The target is the ATP synthase epsilon chain from Pelagibacter ubique: MSEEFKIEIVNPEKSFLSKEDVTEVVVPAFEGEMGILKDHISIISFLKPGIIKIFSKSGEDNYYVEDGIVEFKNNNLSVLTSSIFNIKDIDKDKISELLTQAEENSKNSDITDQNKYLVDQKIDVLKTLN

The starting nanobody, numbered sequentially along its chain: QVQLVESGGGLVQAGGSLRLSCAASGRTSSILAVGWFRQAQGKEREFVATIIWLFGRTYYTNSVKGRFTISRDDATNTVYLQMNSLKPEDTAIYYCAANTRRGRFNVAEPESYDYWGQGTQVTVSS

Here is the predicted structure of the unmutated complex.
């Protein structure tokens, strides 16, 4: 009996992850956290800043993302994102840099309401990591 | 609010080509995806192709793969549908549709699109 499916995370510059023995993935979808298990219905979902959680027999792996599209189809989960970091690999200097940039963007008078929401979500997530 | 205006429809011989345009105006910064649907006489509206703004990811119904290409011009907020090797069964009114909502999205479902154009007729003669 297989409860496992495949996840693939792709950045335009490189492939970040391909893992086949995944039992659940939780993604930070716009409507709220969404858990994906084997045989989930086919979907496309837009991500907001948050944490992707990947569960397998070897445990839990967590990734910070700022944007992306999730596509689940035929028991394959594809994540397309321009900005992803393994939580274990991101250091405090990088978090502080990202946070400073996000706080400056939030104060930009030209920012749209929708973009301000996304930047404020990024700030909130980064603060939990710092 | 987003407005969509299709153009480029017309009469063409089988085997020929047409390029449809979908010009978006209004709050175009809210657009997340633009798709094409078509409706032949006496049939339900069906999915043709969609392009997602993020990374330009594209989706096609099986009957048009390899013949139709969807693309966009970011500078003009215009989406194109290049239709090659046209067949009489491609005859339909073609509608442009946009999704501006960040919730769940199924490219093939008309309900996932919240703005629609008026349609443009494509007729392919044998």
């Amino acid at each position: 009996m297989s409860e496992e499916f495949k996840i693939e995370i792709v950045n335009p510059e490189k492939s970040f992850l391909s893992k086949e023995d995944v039992t659940e993935v939780v993604v930070p979808a716009f409507e709220g956290e969404m858990g994906i298990l084997k045989d989930h219905i086919s979907i496309i979902s837009f991500l907001k800043p948050g944490i992707i959680k990947i569960f397998s027999k070897s445990g839990e792996d967590n990734y910070y993302v700022e944007d992306g599209i999730v596509e689940f189809k035929n028991n394959n989960l594809s994540v397309l994102t321009s900005s992803i970091f393994n939580i274990k690999d991101i250091d405090k200097d990088k978090i502080s840099e990202l946070l400073t940039q996000a706080e400056e963007n939030s104060k930009n008078s030209d920012i749209t309401d929708q973009n301000k929401y996304l930047v404020d979500q990024k700030i909130d997530v980064l603060k939990t990591l710092n | 609010q987003v407005q969509l205006v299709e153009s480029g429809g017309g009469l063409v011989q089988a085997g020929g080509s047409l390029r449809l345009s979908c010009a978006a105006s209004g709050r175009t910064s809210s657009i997340l995806a633009v798709g094409w649907f078509r409706q032949a006489q006496g049939k339900e509206r069906e999915f043709v192709a969609t392009i997602i703004w993020l990374f330009g990811r594209t989706y096609y119904t099986n009957s048009v793969k390899g013949r139709f290409t969807i693309s966009r011009d970011d500078a003009t907020n215009t989406v194109y549908l290049q239709m090659n090797s046209l067949k009489p069964e491609d005859t339909a009114i073609y509608y442009c549709a946009a999704n501006t909502r960040r919730g769940r999205f199924n490219v093939a479902e008309p309900e996932s699109y919240d703005y629609w154009g008026q349609g443009t007729q494509v007729t392919v003669s044998s």

All structures here are computed, and every effect on binding is a prediction drawn from them rather than a measurement.

## Ile52Trp

Ile52Trp renders the binder less potent in the prediction than the starting design, our reference. Ile52, in CDR2, rests against the target's strand residues Phe46 and Ile69. With tryptophan there is no reliable bound structure to inspect. The likely trouble is size, since a rigid indole needs much more room than isoleucine.

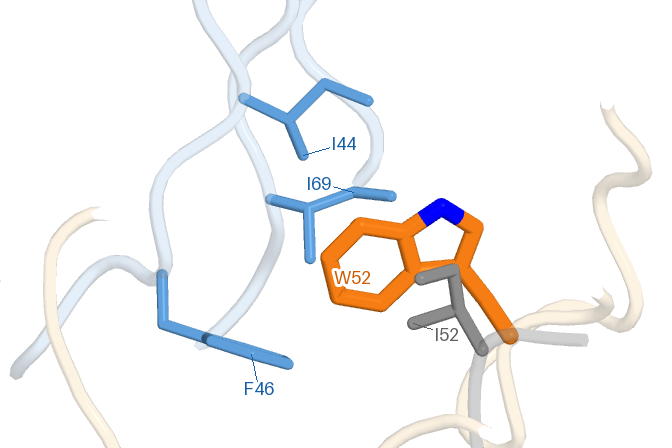
Ile52Trp near target Ile44, Phe46 and Ile69, with the old side chain gray, the new one orange and target residues blue. Here and below, any dashes link polar atoms that lie close in one sampled model; only those that persist from model to model count as bonds in the text.

## Arg101Leu/Arg102Ala

For Arg101Leu/Arg102Ala, in CDR3, predicted affinity is about level with the reference. Arg101 only grazes the target's Phe46, and Leu101 makes no consistent contact. Arg102 lies against target Phe30 and Leu118, while alanine keeps just Phe30. Neither positive charge seems essential, though the two changes could offset each other. The reference stays.

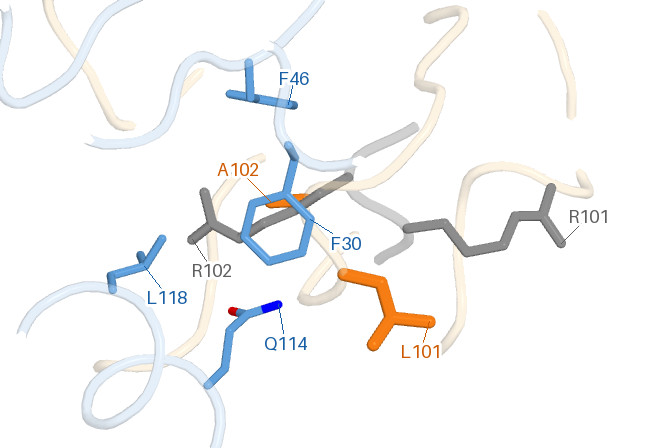
Arg101Leu/Arg102Ala with target Phe30, Phe46, Gln114 and Leu118.

## Arg57Asn

When Arg57Asn is modeled, the complex is destabilized. Arg57, in CDR2, forms a salt bridge with the target's Glu71 and leans on its Leu80. The mutant cannot be placed with confidence. Asparagine is short and neutral, so it probably supplies neither the charge pairing nor the reach.

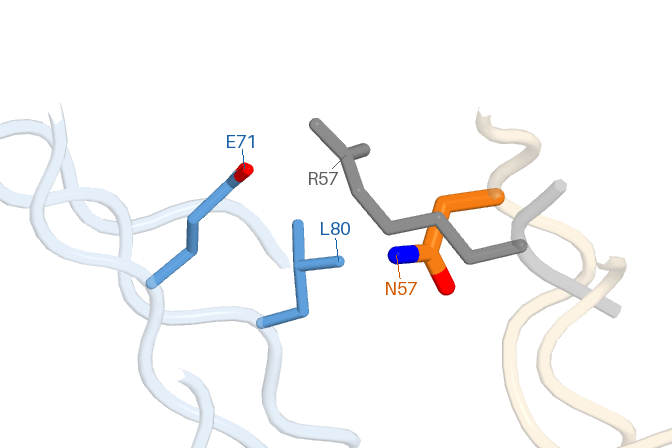
Arg57Asn with target Glu71 and Leu80.

## Arg104Ala

Given Arg104Ala, the mutant is expected to roughly equal the reference. This CDR3 arginine only brushes target Glu31, Met34 and Ile44, and alanine is similarly marginal against Glu31, Ile43 and Ile44. The long side chain apparently contributes little, but removing it gains nothing, so Arg104 stays.

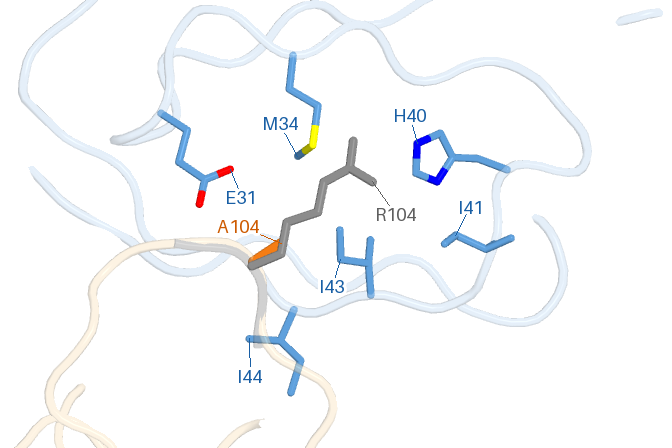
Arg104Ala with target Glu31, Met34, Ile43 and Ile44.

## Arg102Leu/Asn106Asp

Carrying Arg102Leu/Asn106Asp, the binder is predicted to bind better, and this mutant becomes the reference. Leu102 retains the arginine's contacts with target Phe30 and Leu118, adds Phe46 and Gln114, and makes a backbone hydrogen bond to Gln114. The binder's Thr100 gains a backbone hydrogen bond to that glutamine too. Position 106, also in CDR3, has no lasting target contact before or after.

Leucine plausibly suits this largely nonpolar patch because it covers more than alanine without bringing arginine's charge. Still, the changes arrive together, so the credit belongs to the pair.

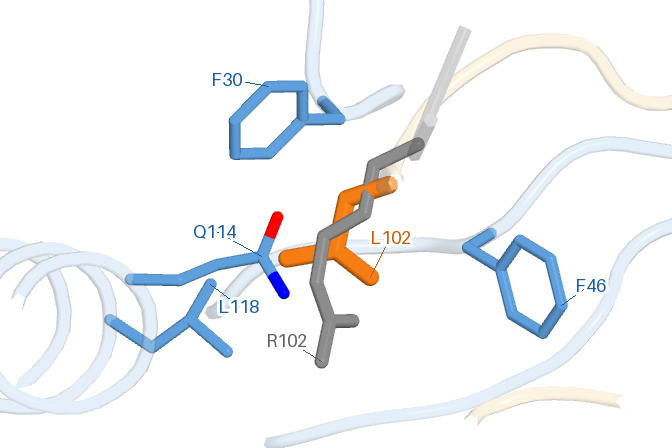
The Arg102Leu change with target Phe30, Phe46, Gln114 and Leu118.

## Ala108Gly

For the Ala108Gly mutant, the predicted strength of binding holds about steady. Neither residue at this CDR3 position stays in touch with the target. Losing the methyl group and loosening the backbone seem to matter little here, and the change is not carried forward.

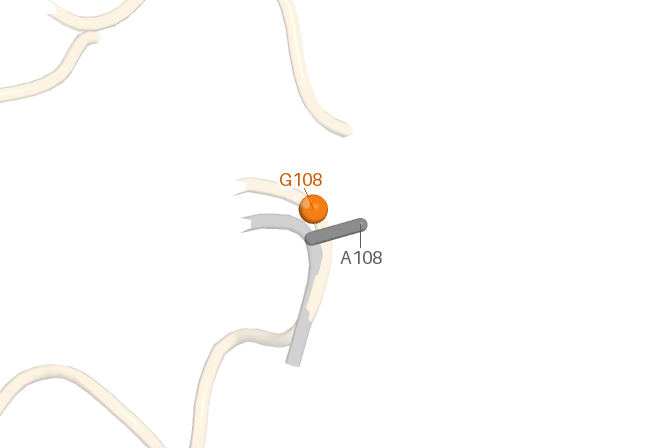
Ala108Gly, with no target residue close enough to be drawn.

## Gly103Tyr

Gly103Tyr makes the binder less potent in the model. In the reference, Gly103 of CDR3 hydrogen bonds to the target's Phe46, backbone to backbone, and the tyrosine mutant yields no trustworthy pose. Such pairing requires the main chains to come close. A large ring may obstruct that approach, or the loop may need backbone angles that only glycine adopts easily.

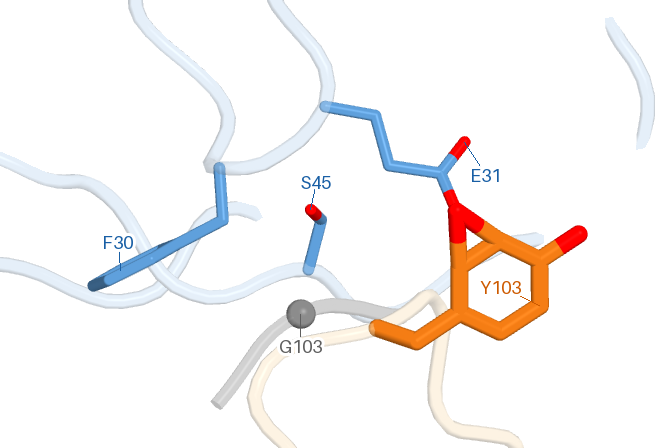
Gly103Tyr with target Phe30, Glu31 and Ser45.

## Arg104Phe

With Arg104Phe, predicted affinity goes down. Arg104 skims target Glu31 and the stretch from Ile41 to Ser45, whereas the phenylalanine mutant has no dependable placement. Since alanine is tolerated in the starting design, losing the charge is an unlikely explanation. More probably, a stiff ring fits badly where a small or flexible side chain can keep out of the way.

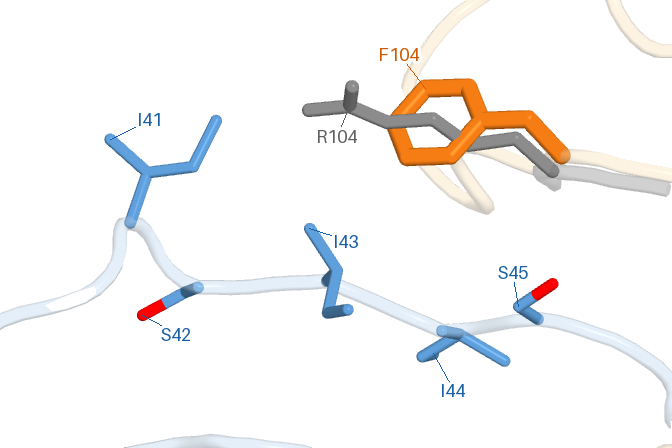
Arg104Phe beside the target stretch from Ile41 to Ser45.

## Gly103Met

Modeling Gly103Met strongly destabilizes the complex. The glycine's backbone bond to target Phe46 is again at stake, and again no convincing bound structure emerges. Methionine is flexible and unbranched, so the problem goes beyond aromatic rings. Together with tyrosine, it suggests that this position has little tolerance for a sizable side chain.

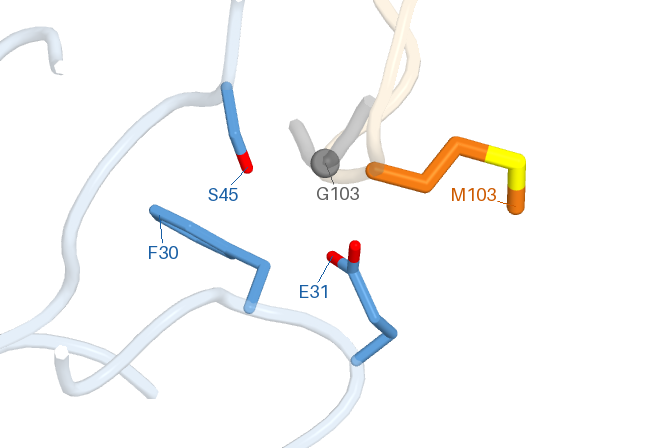
Gly103Met with target Phe30, Glu31 and Ser45.

## Leu54Lys

Given Leu54Lys, the mutant is expected to surpass the reference by a wide margin, and it takes over that role. Leu54, in CDR2, sits against target Gly68 and Ile69. Lysine instead forms a salt bridge with Asp67 in a target loop. Meanwhile the binder's Phe55 gives up target Pro12 and picks up Gly68 and Ile69.

The gain probably comes from this division of labor: lysine pairs with an acid that leucine cannot satisfy, while the neighboring ring covers the surface leucine leaves.

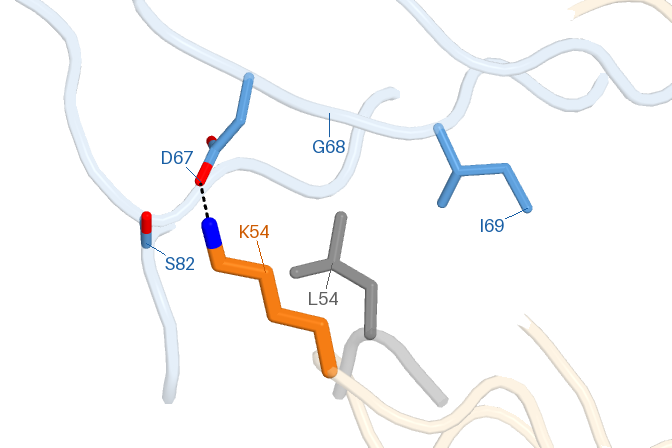
Leu54Lys with target Asp67, Gly68, Ile69 and Ser82.

## Phe55Leu

Carrying Phe55Leu, the binder is predicted to bind far worse than the reference. Both residues touch target Gly68, Ile69, Leu80 and Thr81, so the list of partners does not explain the drop. One reasonable guess is that a broad, flat ring covers this surface more closely than a smaller, branched side chain, especially over glycine, which leaves the backbone exposed.

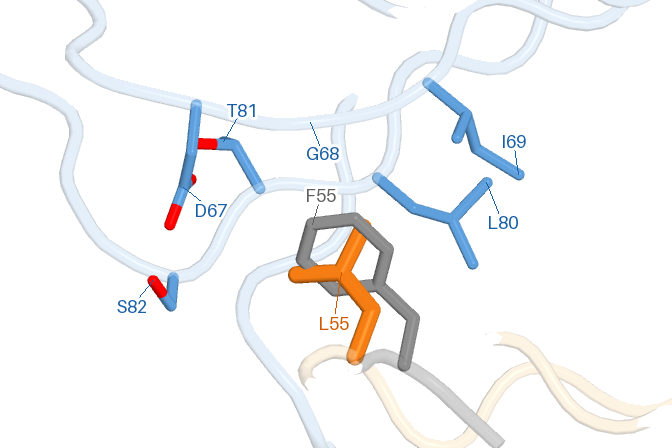
Phe55Leu with target Gly68, Ile69, Leu80 and Thr81.

## Arg101Ser

For the Arg101Ser mutant, predicted binding weakens. Both side chains make only glancing contact with target Phe46 and Gln114, and the losses appear further along CDR3. Gly103 and Phe105 lose their backbone pairing with target Phe46 and Ile44, respectively, and Arg104 loses a backbone hydrogen bond to target Glu31.

Position 101 may therefore help shape the loop. Leucine is tolerated there in the earlier double mutant, which hints that bulk matters more than charge.

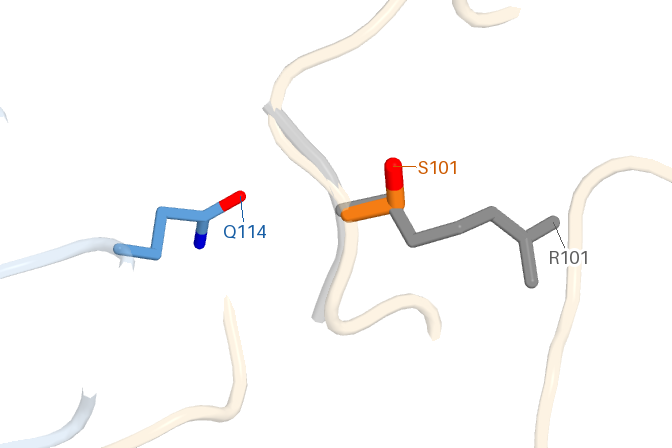
Arg101Ser with target Gln114.

## Asn99His

Asn99His renders the binder more potent in the prediction, making this mutant the new reference. Asparagine and histidine alike only just reach the target's Phe46 from the start of CDR3, so the contacts offer no explanation. The imidazole might support the loop's bound shape, but that is conjecture.

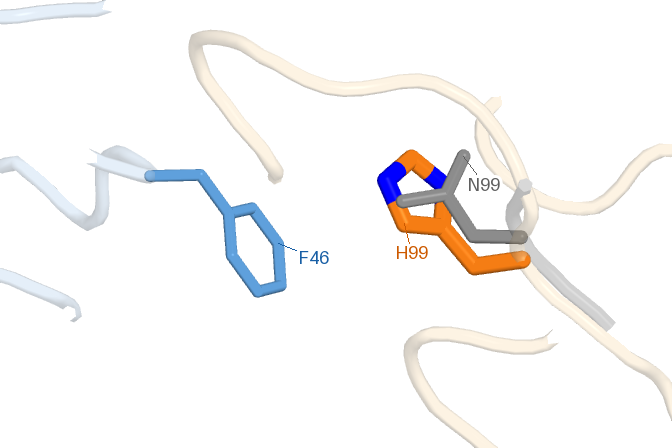
Asn99His with target Phe46.

## His99Asp

With His99Asp, predicted affinity falls sharply. His99 is in light contact with target Phe46, and the aspartate mutant has no credible pose. Aspartate is about the size of the original asparagine, which does permit a modeled complex. That points toward the negative charge, which may be costly next to a nonpolar ring or disruptive within the loop.

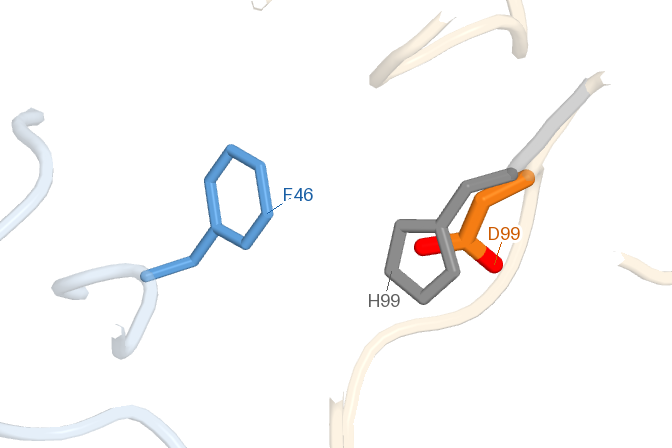
His99Asp near target Phe46, with the mutant laid onto the earlier design's pose.

## Phe55Pro/Phe105Leu

When Phe55Pro/Phe105Leu is modeled, the complex is greatly destabilized. In the reference, Phe55 spreads over target Asp67, Gly68, Ile69, Leu80 and Thr81. Phe105, in CDR3, lies against target Phe46 and pairs its backbone with Ile44.

The mutant's position on the target is uncertain. It lacks both rings, and proline also constrains the CDR2 backbone. Given the result for Phe55Leu, the change at 55 could be enough, so the effect of Phe105Leu alone remains unknown.

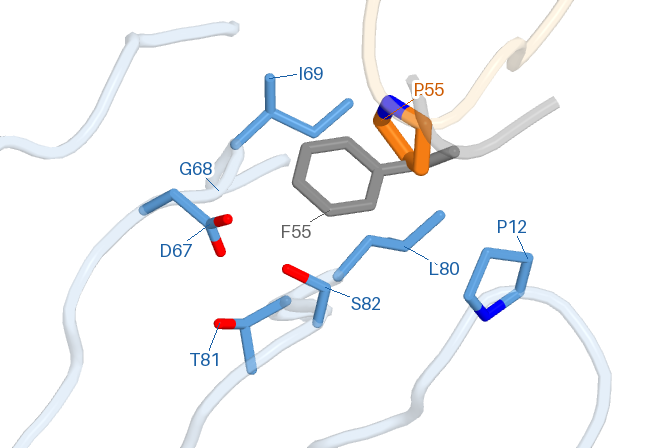
The Phe55Pro change with target Asp67, Gly68, Ile69, Leu80 and Thr81.

## Lys54Phe/Phe55Leu

Given Lys54Phe/Phe55Leu, the mutant is expected to fall far short of the reference. Phe54 spreads across target Asp67, Gly68, Ile69, Leu80, Thr81 and Ser82, but the salt bridge to Asp67 is gone. Leu55 is left against target Pro12 and Leu80, and the binder's Ile52 loses target Ile69.

Moving the ring back by one position thus fails to recreate the reference's arrangement, however extensive its contacts look. Phe55Leu is already damaging alone, so the loss cannot be pinned on the missing lysine.

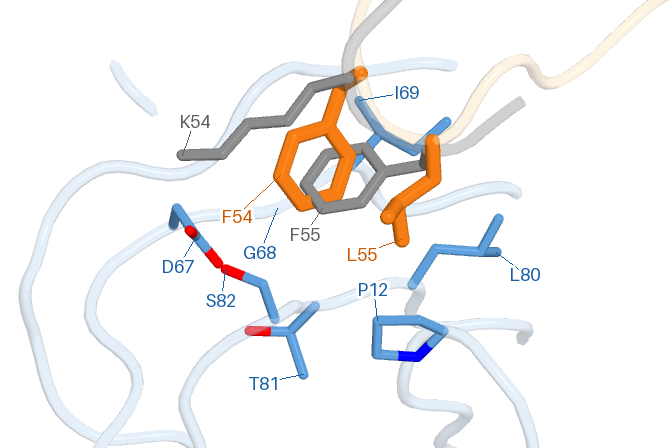
Lys54Phe/Phe55Leu with target Pro12, Asp67, Gly68, Ile69, Leu80, Thr81 and Ser82.

## Leu32Trp

Carrying Leu32Trp, the binder is predicted to bind much worse than the reference. Leu32, in CDR1, touches the target's Phe46, and tryptophan extends to Phe30 and Leu118 as well. The binder's Leu102 gains target Tyr117 but loses Phe46, while Gly103 and Phe105 lose their backbone bonds to the target strand. The indole seems to crowd into the patch that Leu102 uses, displacing CDR3.

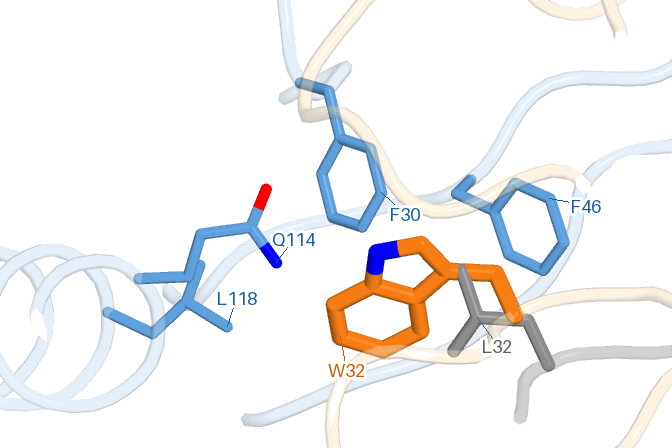
Leu32Trp with target Phe30, Phe46, Gln114 and Leu118.

## What this target wants

The best design carries Leu54Lys/Asn99His/Arg102Leu/Asn106Asp and is predicted to bind far better than the start, with a confidently modeled interface: QVQLVESGGGLVQAGGSLRLSCAASGRTSSILAVGWFRQAQGKEREFVATIIWKFGRTYYTNSVKGRFTISRDDATNTVYLQMNSLKPEDTAIYYCAAHTRLGRFDVAEPESYDYWGQGTQVTVSS

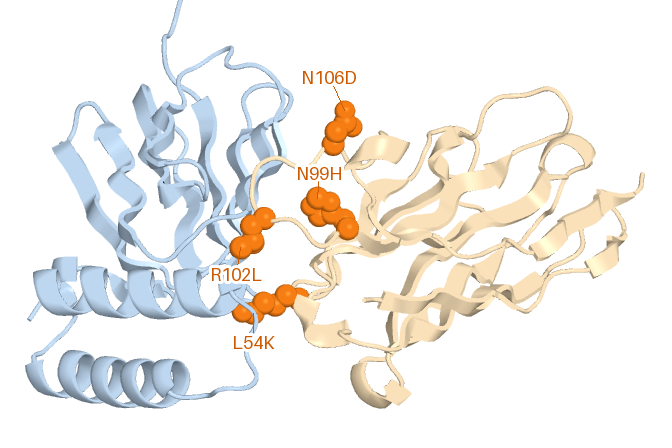
The final complex, with the target pale blue, the binder pale orange and side chains that differ from the start as orange spheres.

The predictions favor a binder that surrounds the target's Phe46 with nonpolar side chains, here Leu32, Ile52, Leu102 and Phe105. Leucine and isoleucine appear large enough at 32 and 52, where tryptophan should be avoided. Leu102, introduced together with Asp106, also reaches target Phe30 and the helix bearing Gln114 and Leu118.

In CDR2, they favor a long positive side chain for each of the target's nearby acids: Lys54 for Asp67 and Arg57 for Glu71. Between them belongs an aromatic ring, Phe55, lying over target Gly68, Ile69, Leu80 and Thr81. The binder's Tyr59 adds contact with target Ile44 and Glu71, although no mutant tests it.

In CDR3, they favor preserving the backbone pairing of Gly103 and Phe105 with target Phe46 and Ile44. Keep glycine at 103, and prefer histidine at 99 and a sizable residue at 101. Avoid aspartate at 99, serine at 101 and phenylalanine at 104, since even positions that hardly touch the target can weaken predicted binding.